The target is a peptidylprolyl isomerase from Archaea; the sequence may be one domain of it.

Target sequence: MYYRLFSKNRLIKVTDKVKVSHIFVKKYSEAEQILEELRHGADFNNLAKTHSLCTTRKDGGKLPEFSKGRMVKEFEDVAFKLNKGEISGVVKTKIGYHIIKREE

Starting nanobody, the first working design: QVQLVESGGGLVQAGGSLRLSCAASGRTSSIIGFGWFRQAPGKERDIVAAILIDDGKTYYADSVKGRFTISRDNAKNTVYLQMNSLKPEDTAVYYCNALLYNPPTNIYSHSWGQGTQVTVSS

The predicted pose of the binder on its target:
């Protein structure tokens, strides 16, 4: 459960670009703990600021908008599946583990 | 698809009580939690209270702790918000929310009700 549940759950057409936030950690157990906190109502952007190892942490995990072909496949595939306001479970990439939220 | 229907809103004097209800229907097996949110004119929609299905743990906004209680009826897919000691500042449209999880896609999403007006007069 997320503290900010104001995003509408609606279908989004497949687009050329997406805007997401992410939380990046090195260990699966860390990602799993963060996801459990999200389920219990913790704020995604605050968790990113506190826990993410990516430089985007200072902006609450927000990434610049990107097109297909710009990110590693595992991350990109999930990012483009998410509708606005949706959050992924744990996503493994070669560099570690991510939790991804679709912003736009 | 999950559909949510709120009821129980209305006009009440400060200090009074209201009980909101939210009935879920459709693919309710995907619901892992419920929440109540509210939106006052000119403000963002903010969380009021939430409850998780698996452990029953609850969360409350600081502004409502001790006055509001979220609960649910396991058998009926219904969540409630008991609102006591109401203040004019509680005036808002109150929305029910369901937190959904789809294991095949590993995606969390939300369903929203249409909202119910609560007006607290001084």
């Amino acid at each position: 459960m997320y503290y900010r549940l104001f995003s509408k759950n609606r279908l989004i057409k497949v687009t050329d670009k997406v805007k997401v936030s992410h939380i990046f950690v090195k260990k699966y157990s860390e990602a799993e703990q963060i996801l459990e906190e999200l389920r219990h109502g913790a704020d995604f952007n605050n968790l990113a600021k506190t826990h993410s190892l990516c430089t985007t942490r200072k902006d609450g995990g927000k990434l610049p908008e990107f097109s297909k072909g710009r990110m590693v496949k595992e991350f990109e595939d999930v990012a483009f599946k998410l509708n606005k306001g949706e959050i992924s479970g744990v996503v493994k990439t070669k560099i570690g583990y991510h939790i991804i939220k679709r912003e736009e | 698809q999950v559909q949510l229907v709120e009821s129980g809103g209305g006009l009440v004097q400060a200090g009074g009580s209201l009980r909101l209800s939210c009935a879920a229907s459709g693919r309710t097996s995907s619901i892992i939690g419920f929440g109540w949110f509210r939106q006052a004119p000119g403000k963002e929609r903010d969380i009021v209270a939430a409850i998780l299905i698996d452990d029953g743990k609850t969360y409350y906004a600081d502004s409502v702790k001790g006055r509001f209680t979220i609960s649910r009826d396991n058998a009926k897919n219904t969540v409630y918000l008991q609102m006591n000691s109401l203040k004019p500042e509680d005036t808002a449209v109150y929305y029910c929310n369901a937190l959904l999880y789809n294991p095949p896609t590993n995606i969390y999403s939300h369903s929203w009700g249409q909202g119910t007006q609560v007006t607290v007069s001084s």

Both the structures and the outcomes below were computed, not measured: each verdict on binding rests on how the interface fared in a predicted structure. Residues are numbered sequentially along each chain.

## Variant 1: p.Tyr108His

The swap was in the third CDR loop of the binder, replacing a large aromatic side chain with a smaller, more polar ring that can carry a positive charge. The model had not settled on how the working design sat on the target, so no contact could be assigned to Tyr108.

The variant was a poorer predicted binder, and the working design stayed as it was. His108 had no dependable placement either, so the contacts do not explain the drop.

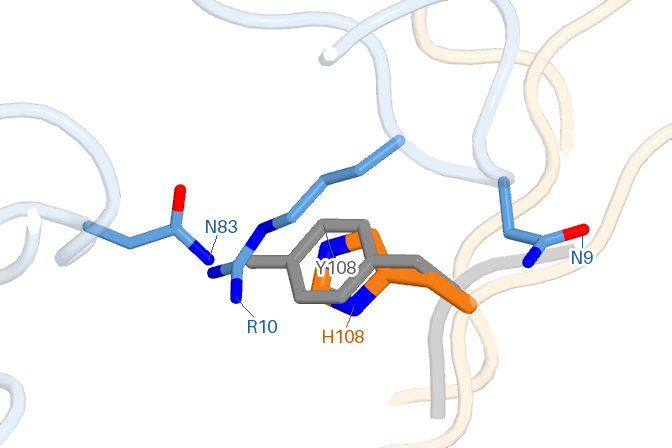
Close-up of p.Tyr108His, with the old binder laid onto the new pose, near the target's Asn9, Arg10 and Asn83; the old side chain is gray, the new one orange and the target's residues blue. Each close-up shows one of several predicted models, with close polar atoms joined by dashes; the description keeps to bonds found in a majority of the models.

## Variant 2: p.Tyr108Arg

The same position was changed again, this time to a long, flexible, positively charged side chain. As before, the partners of Tyr108 in the working design were unknown, because its placement was uncertain.

This variant was expected to be a weaker binder than the working design, which was kept. The new pose was no more trustworthy than the old. Arginine gives up the aromatic ring and adds a charge, but nothing in the contacts shows which of these mattered.

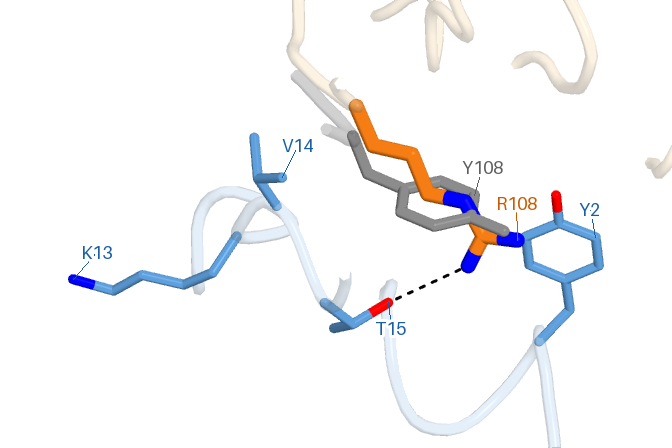
Close-up of p.Tyr108Arg, with the old binder laid onto the new pose, near the target's Tyr2, Lys13, Val14 and Thr15.

## Variant 3: p.Phe34Leu and p.Asn106Val

Two swaps came together. In the first CDR loop, p.Phe34Leu replaced an aromatic side chain with a smaller nonpolar one; in the third, p.Asn106Val replaced a polar side chain with a nonpolar one. Neither old residue had a contact that could be relied on.

With both in place, the modelled interaction got weaker, and the pair was not carried forward. The binding pose remained unsettled, so the loss cannot be traced to a contact or assigned to one of the two swaps.

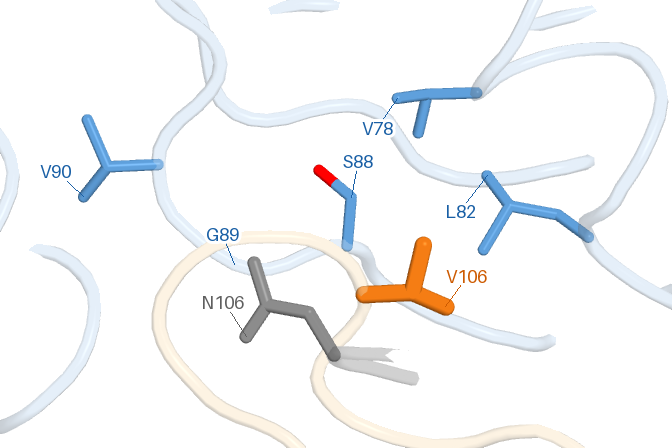
Close-up of p.Asn106Val near the target's Val78, Leu82, Ser88, Gly89 and Val90.

## Variant 4: p.Leu99Ile

Leu99 lies near the start of the third CDR loop. Isoleucine has the same size and the same nonpolar character, but it branches closer to the backbone. What Leu99 touched in the working design could not be said with any confidence.

The variant was predicted to bind more weakly, so Leu99 was retained. With the pose of Ile99 also in doubt, the most that can be said is that the shape of the side chain may matter here as well as its greasiness.

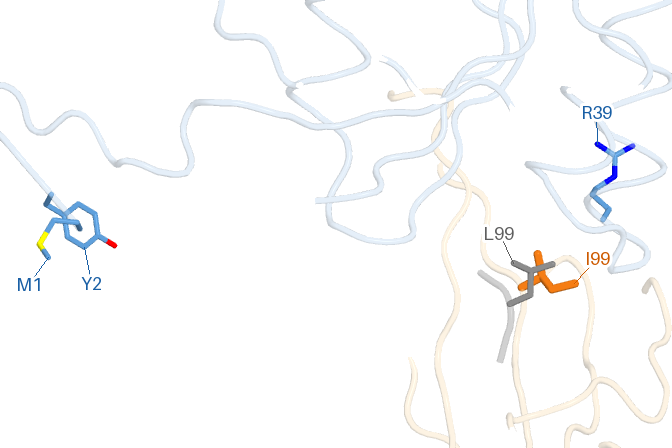
Close-up of p.Leu99Ile near the target's Met1, Tyr2 and Arg39.

## Variant 5: p.Tyr59Phe and p.Leu99Val

The first swap, just after the second CDR loop's tip, removed a hydroxyl group and kept the aromatic ring. The second shortened the nonpolar side chain at position 99. Neither Tyr59 nor Leu99 had a reliably modelled partner on the target.

Together they made a poorer predicted binder, and the working design did not change. Phe59 and Val99 had no reliable partners either. The result does not separate the lost hydroxyl from the lost bulk.

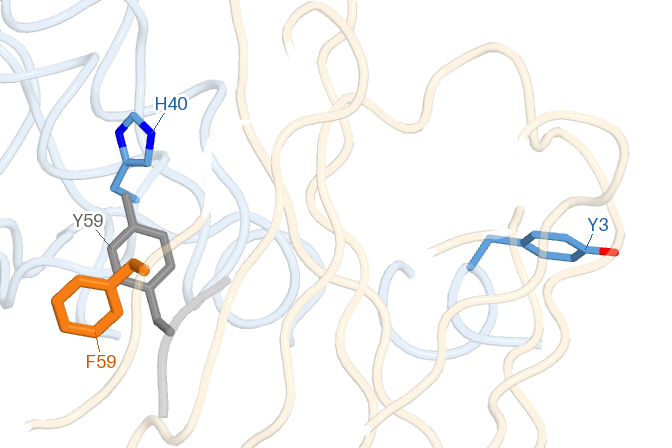
Close-up of p.Tyr59Phe near the target's Tyr3 and His40.

## Variant 6: p.Tyr59Arg

Here position 59 was changed alone, from an aromatic side chain to a long, positively charged one. The placement of Tyr59 in the working design was still too uncertain to name a contact.

The modelled interaction got much stronger, and this variant became the working design. Arg59 formed a salt bridge with the target's Glu37 and lay against His40, both in a helix. The likely reason is charge: a positive side chain now faced a negative one, a pairing that neither tyrosine nor phenylalanine can make.

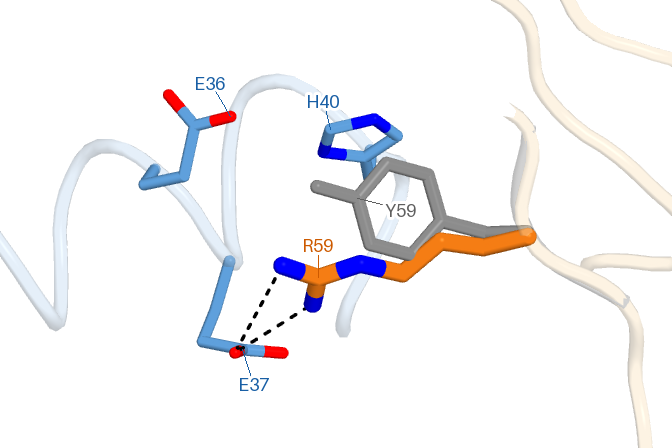
Close-up of p.Tyr59Arg, with the old binder laid onto the new pose, near the target's Glu36, Glu37 and His40.

## Variant 7: p.Ile32Val and p.Thr105Leu

Two swaps were made on the Arg59 design. In the first CDR loop, p.Ile32Val trimmed a nonpolar side chain slightly. In the third, p.Thr105Leu exchanged a small polar side chain for a larger nonpolar one. Neither old residue held a lasting contact with the target.

The pair was predicted to bind more tightly, a plain gain, and both swaps were carried forward. Leu105 now rested against the target's Phe6 and Arg10, while Val32 still had no lasting contact. Elsewhere, the binder's Lys57 lost its contact with His40, and Tyr108 lost one with Ser88. The new nonpolar surface at 105 probably helped, but the swaps were never tested apart.

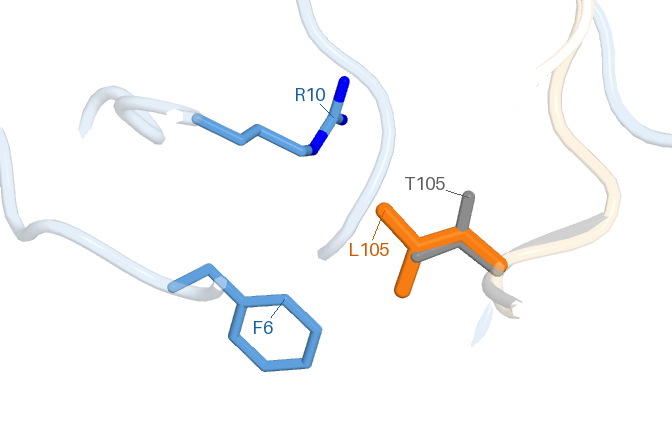
Close-up of p.Thr105Leu near the target's Phe6 and Arg10.

## Variant 8: p.Phe34Tyr

This swap added a hydroxyl group to an aromatic side chain in the first CDR loop. In the working design, Phe34 had no lasting contact with the target.

The variant was expected to bind about as well as the working design, and it was not adopted. Tyr34 also stayed clear of the target, so the added hydroxyl probably had no partner there to gain.

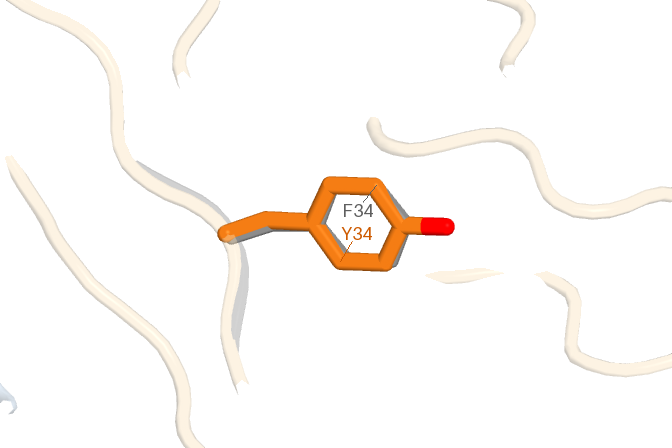
Close-up of p.Phe34Tyr, with no target residue close enough to be drawn.

## Variant 9: p.Gly33Ala and p.Pro104Leu

The first swap added a single methyl group in the first CDR loop. The second replaced a rigid proline in the third loop with a flexible nonpolar side chain. Neither Gly33 nor Pro104 held a lasting contact with the target.

Predicted binding was essentially level, and the working design was left alone. Ala33 made only a slight contact with the target's Arg39, and Leu104 made none that lasted. The binder's framework residue Phe37 gained a contact with Gly41. These small changes are in keeping with a small effect, though two opposing effects could also have cancelled.

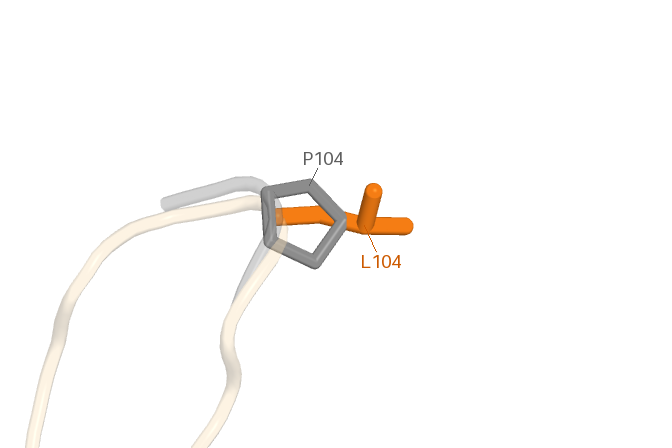
Close-up of p.Pro104Leu, with no target residue close enough to be drawn.

## Variant 10: p.Leu52Phe

Leu52, in the second CDR loop, lay against the target's Arg39 and His40. The swap replaced it with a bulkier aromatic side chain that was still nonpolar.

The variant was a far poorer predicted binder, and Leu52 was kept. Phe52 touched the same two target residues, and Lys57 gained a contact with His40, but the binder's Ala50 lost its own contact with His40. The larger ring may have fitted less well beside its neighbours.

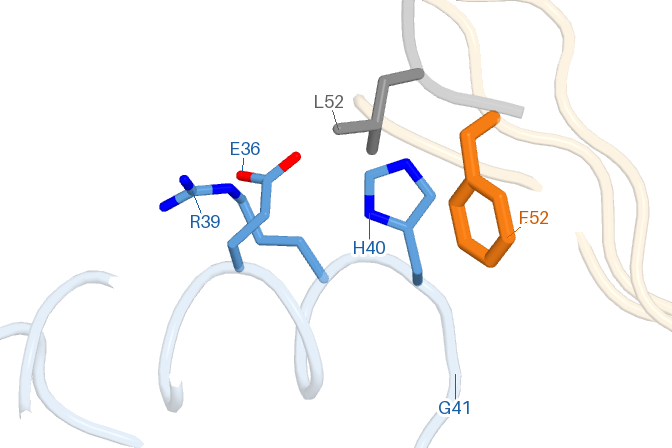
Close-up of p.Leu52Phe near the target's Glu36, Arg39, His40 and Gly41.

## Variant 11: p.Ser109Tyr

Ser109, late in the third CDR loop, sat against the target's Glu86. The swap put a large aromatic side chain in place of a very small one.

Predicted binding became much weaker, and the working design kept its serine. Tyr109 had only a marginal contact with Glu86. A likely reason is size: the space that held serine may not have suited a bulky ring.

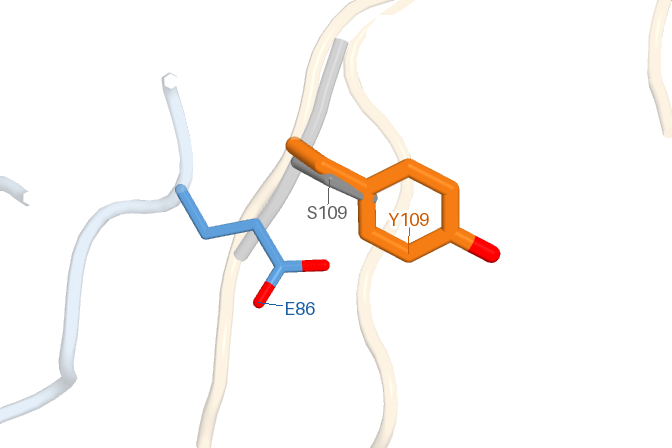
Close-up of p.Ser109Tyr near the target's Glu86.

## Variant 12: p.Leu52Tyr and p.Asn102Glu

At position 52, the swap brought in a large aromatic side chain with a hydroxyl group, in place of the leucine lying on Arg39 and His40. At position 102, in the third CDR loop, a neutral polar side chain became negatively charged. Asn102 had only a light contact with the target's Arg10.

The pair was expected to be a much weaker binder and was set aside. The model no longer gave a dependable placement for either new residue. Added bulk at 52 may have contributed, but this variant cannot divide the loss between the two positions. The opposite charges of Glu102 and Arg10 brought no visible rescue.

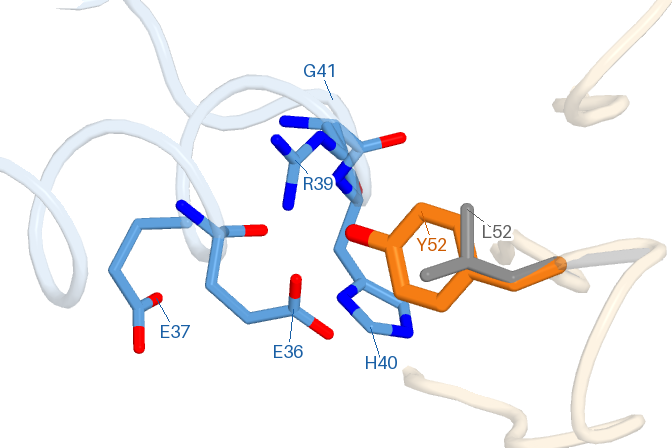
Close-up of p.Leu52Tyr, laid onto the earlier design's pose, near the target's Glu36, Glu37, Arg39, His40 and Gly41.

## Variant 13: p.Leu99Gln

In the working design, Leu99 lay against the target's Arg39. The swap kept a side chain of similar length but made it polar.

The modelled interaction got much weaker, so leucine stayed. Yet Gln99 still lay on Arg39 and also formed hydrogen bonds to that residue's backbone and side chain. More contacts did not mean better predicted binding. The polar side chain may have cost more to bury than its new hydrogen bonds returned.

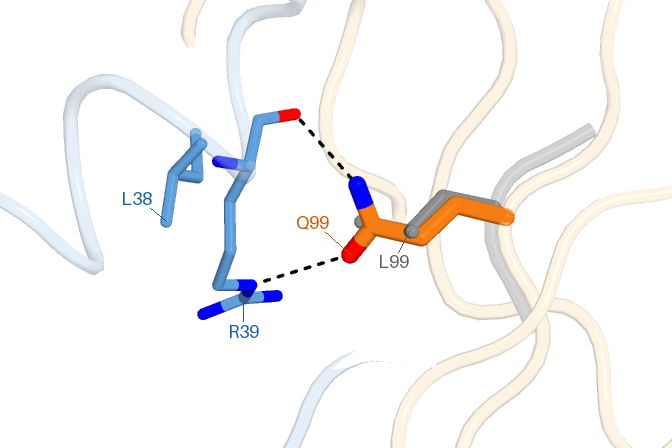
Close-up of p.Leu99Gln near the target's Leu38 and Arg39.

## Variant 14: p.Gly33Ala and p.Phe34Tyr

These neighbouring swaps in the first CDR loop added a methyl group at 33 and a hydroxyl group at 34. Neither old residue held a lasting contact with the target.

The variant was predicted to bind with about the same strength, and the working design remained unchanged. Ala33 grazed Arg39, while Tyr34 had no lasting contact. With so little added at the interface, a near-level result is unsurprising.

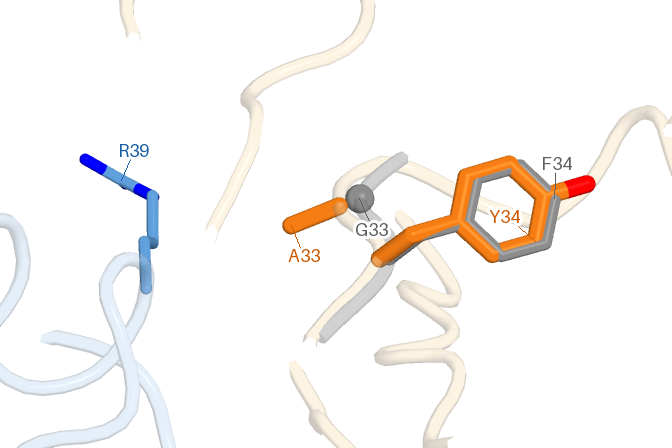
Close-up of p.Gly33Ala and p.Phe34Tyr near the target's Arg39.

## Variant 15: p.Asn102Ser

Asn102 was changed alone, to a smaller polar side chain. In the working design it had only a light contact with the target's Arg10.

The variant was predicted to bind far more weakly, and Asn102 was retained. Ser102 had no lasting contact with the target. Its shorter reach may explain the lost touch, but so slight a contact does not account for so large a drop.

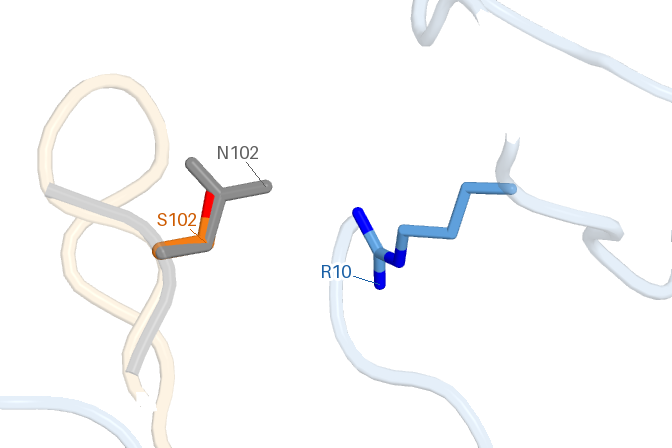
Close-up of p.Asn102Ser near the target's Arg10.

## Variant 16: p.Leu99Arg and p.Tyr108Leu

Both swaps were in the third CDR loop. At 99, a positive charge replaced the nonpolar side chain lying on Arg39. At 108, a smaller nonpolar side chain replaced tyrosine. Tyr108 had lain against the target's Leu35 and Arg39, with a hydrogen bond to Arg39 and a backbone-to-backbone hydrogen bond with Ile87.

The result was a far poorer predicted binder, and neither swap was kept. No trustworthy pose emerged for Arg99 or Leu108. Placing arginine near the target's Arg39 would bring like charges together, a plausible penalty, but the loss of tyrosine came at the same time and the two cannot be separated.

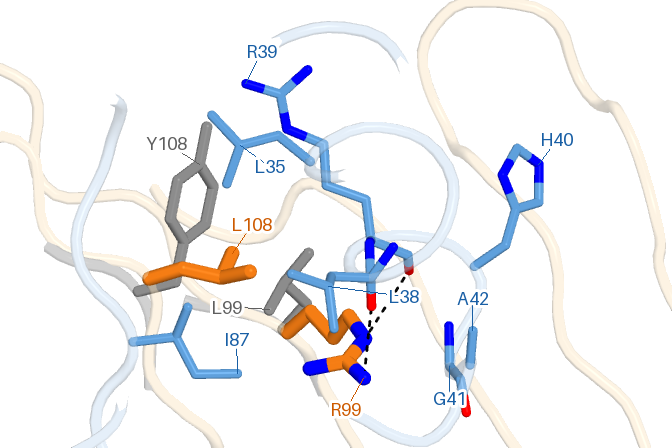
Close-up of p.Tyr108Leu and p.Leu99Arg near the target's Leu35, Leu38, Arg39, His40, Gly41, Ala42 and Ile87.

## Variant 17: p.Leu52Trp and p.Tyr108Asn

The first swap put the largest aromatic side chain where Leu52 lay on Arg39 and His40. The second replaced Tyr108, with its contacts to Leu35, Arg39 and Ile87, by a small polar residue.

Together they were expected to weaken binding greatly, and the working design was retained. Neither Trp52 nor Asn108 could be placed with confidence. Excess bulk at 52 and a lost aromatic ring at 108 are both plausible causes, with no way to rank them here.

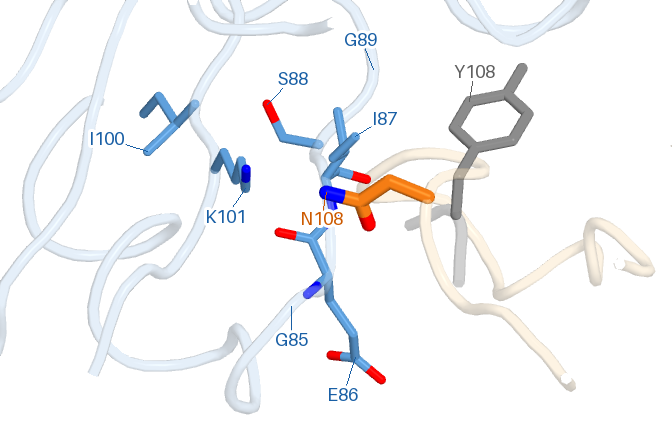
Close-up of p.Tyr108Asn, laid onto the earlier design's pose, near the target's Gly85, Glu86, Ile87, Ser88, Gly89, Ile100 and Lys101.

## Variant 18: p.Gly33Ala and p.Leu99Phe

The swap at 33 again added a methyl group where glycine had no lasting contact. At 99, a larger aromatic side chain replaced the leucine lying against Arg39, keeping the position nonpolar.

The variant was a better predicted binder, by a plain margin, and became the working design. Phe99 reached both Leu38 and Arg39, and Ala33 now lay against Arg39. Tyr108 gained a contact with Gly89 and no longer lay against Arg39. The broader nonpolar surface at 99 is a likely contributor, but the pair was not split.

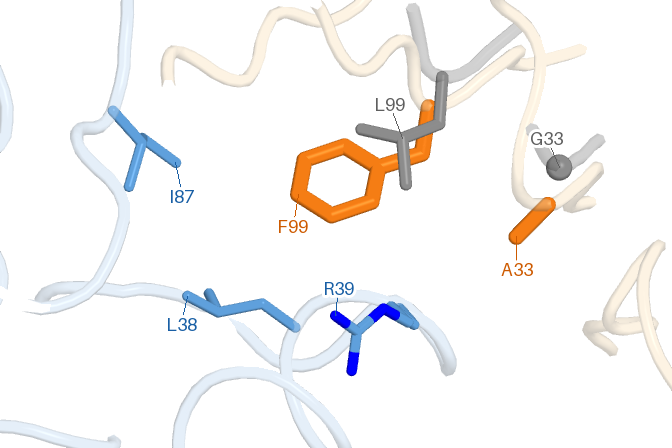
Close-up of p.Leu99Phe and p.Gly33Ala near the target's Leu38, Arg39 and Ile87.

## The final design

The last working design was the best overall, predicted to bind far more tightly than the starting nanobody. It carried p.Tyr59Arg, p.Ile32Val, p.Thr105Leu, p.Gly33Ala and p.Leu99Phe, and its modelled pose was a confident one.

Final nanobody sequence: QVQLVESGGGLVQAGGSLRLSCAASGRTSSIVAFGWFRQAPGKERDIVAAILIDDGKTRYADSVKGRFTISRDNAKNTVYLQMNSLKPEDTAVYYCNAFLYNPPLNIYSHSWGQGTQVTVSS

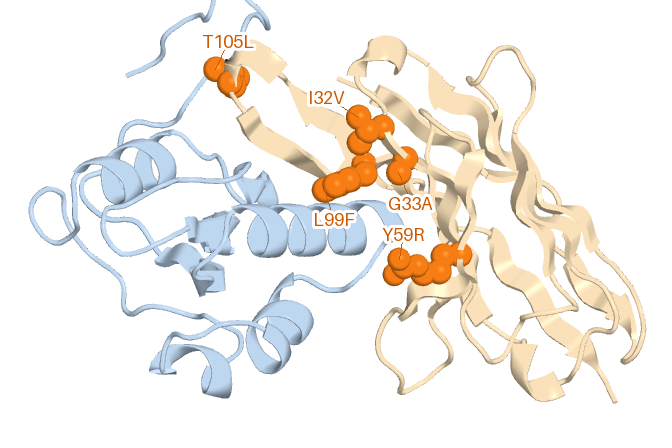
The whole final complex, with the target in pale blue, the binder in pale orange and the side chains that differ from the start shown as orange spheres.

## What this target wants from a binder

The predictions favored a positive charge at binder position 59, facing the target's Glu37 beside His40. Arginine there gave a large gain on its own, the clearest lesson of the series.

Position 99 favored a broad nonpolar side chain over the target's Leu38 and Arg39. Phenylalanine did best, though it arrived with Ala33. Two other variants with Ala33 were level, which makes Phe99 the likelier source of the gain without proving it. Glutamine fared badly alone despite its hydrogen bonds, and arginine fared badly in a pair.

Position 52 favored leucine on Arg39 and His40. Phenylalanine alone was much worse; tyrosine and tryptophan also went with large losses, each alongside another swap. Large aromatic rings are best avoided there.

Position 108 favored tyrosine, which combines an aromatic ring with a hydrogen bond to Arg39 and sits among Leu35, Ile87 and Gly89. None of its four replacements helped, although two were judged from uncertain poses and two came with other swaps.

At the far edge, leucine at 105 suited the surface near Arg10, with the caution that Val32 came with it. Asn102 and the small Ser109 were best left alone; the reason at 102 remains unclear. Position 34 tolerated tyrosine with little effect.

In the final model, Ile107 also lay on Leu82 and Glu86, and the backbones of Asn106 and Tyr108 formed hydrogen bonds with those of Gly89 and Ile87. Ile107 was never varied, so its importance is untested. Overall, the predictions favor one well-placed positive charge, nonpolar side chains of the right size, and a preserved Tyr108, and they warn against judging a swap by its number of contacts alone.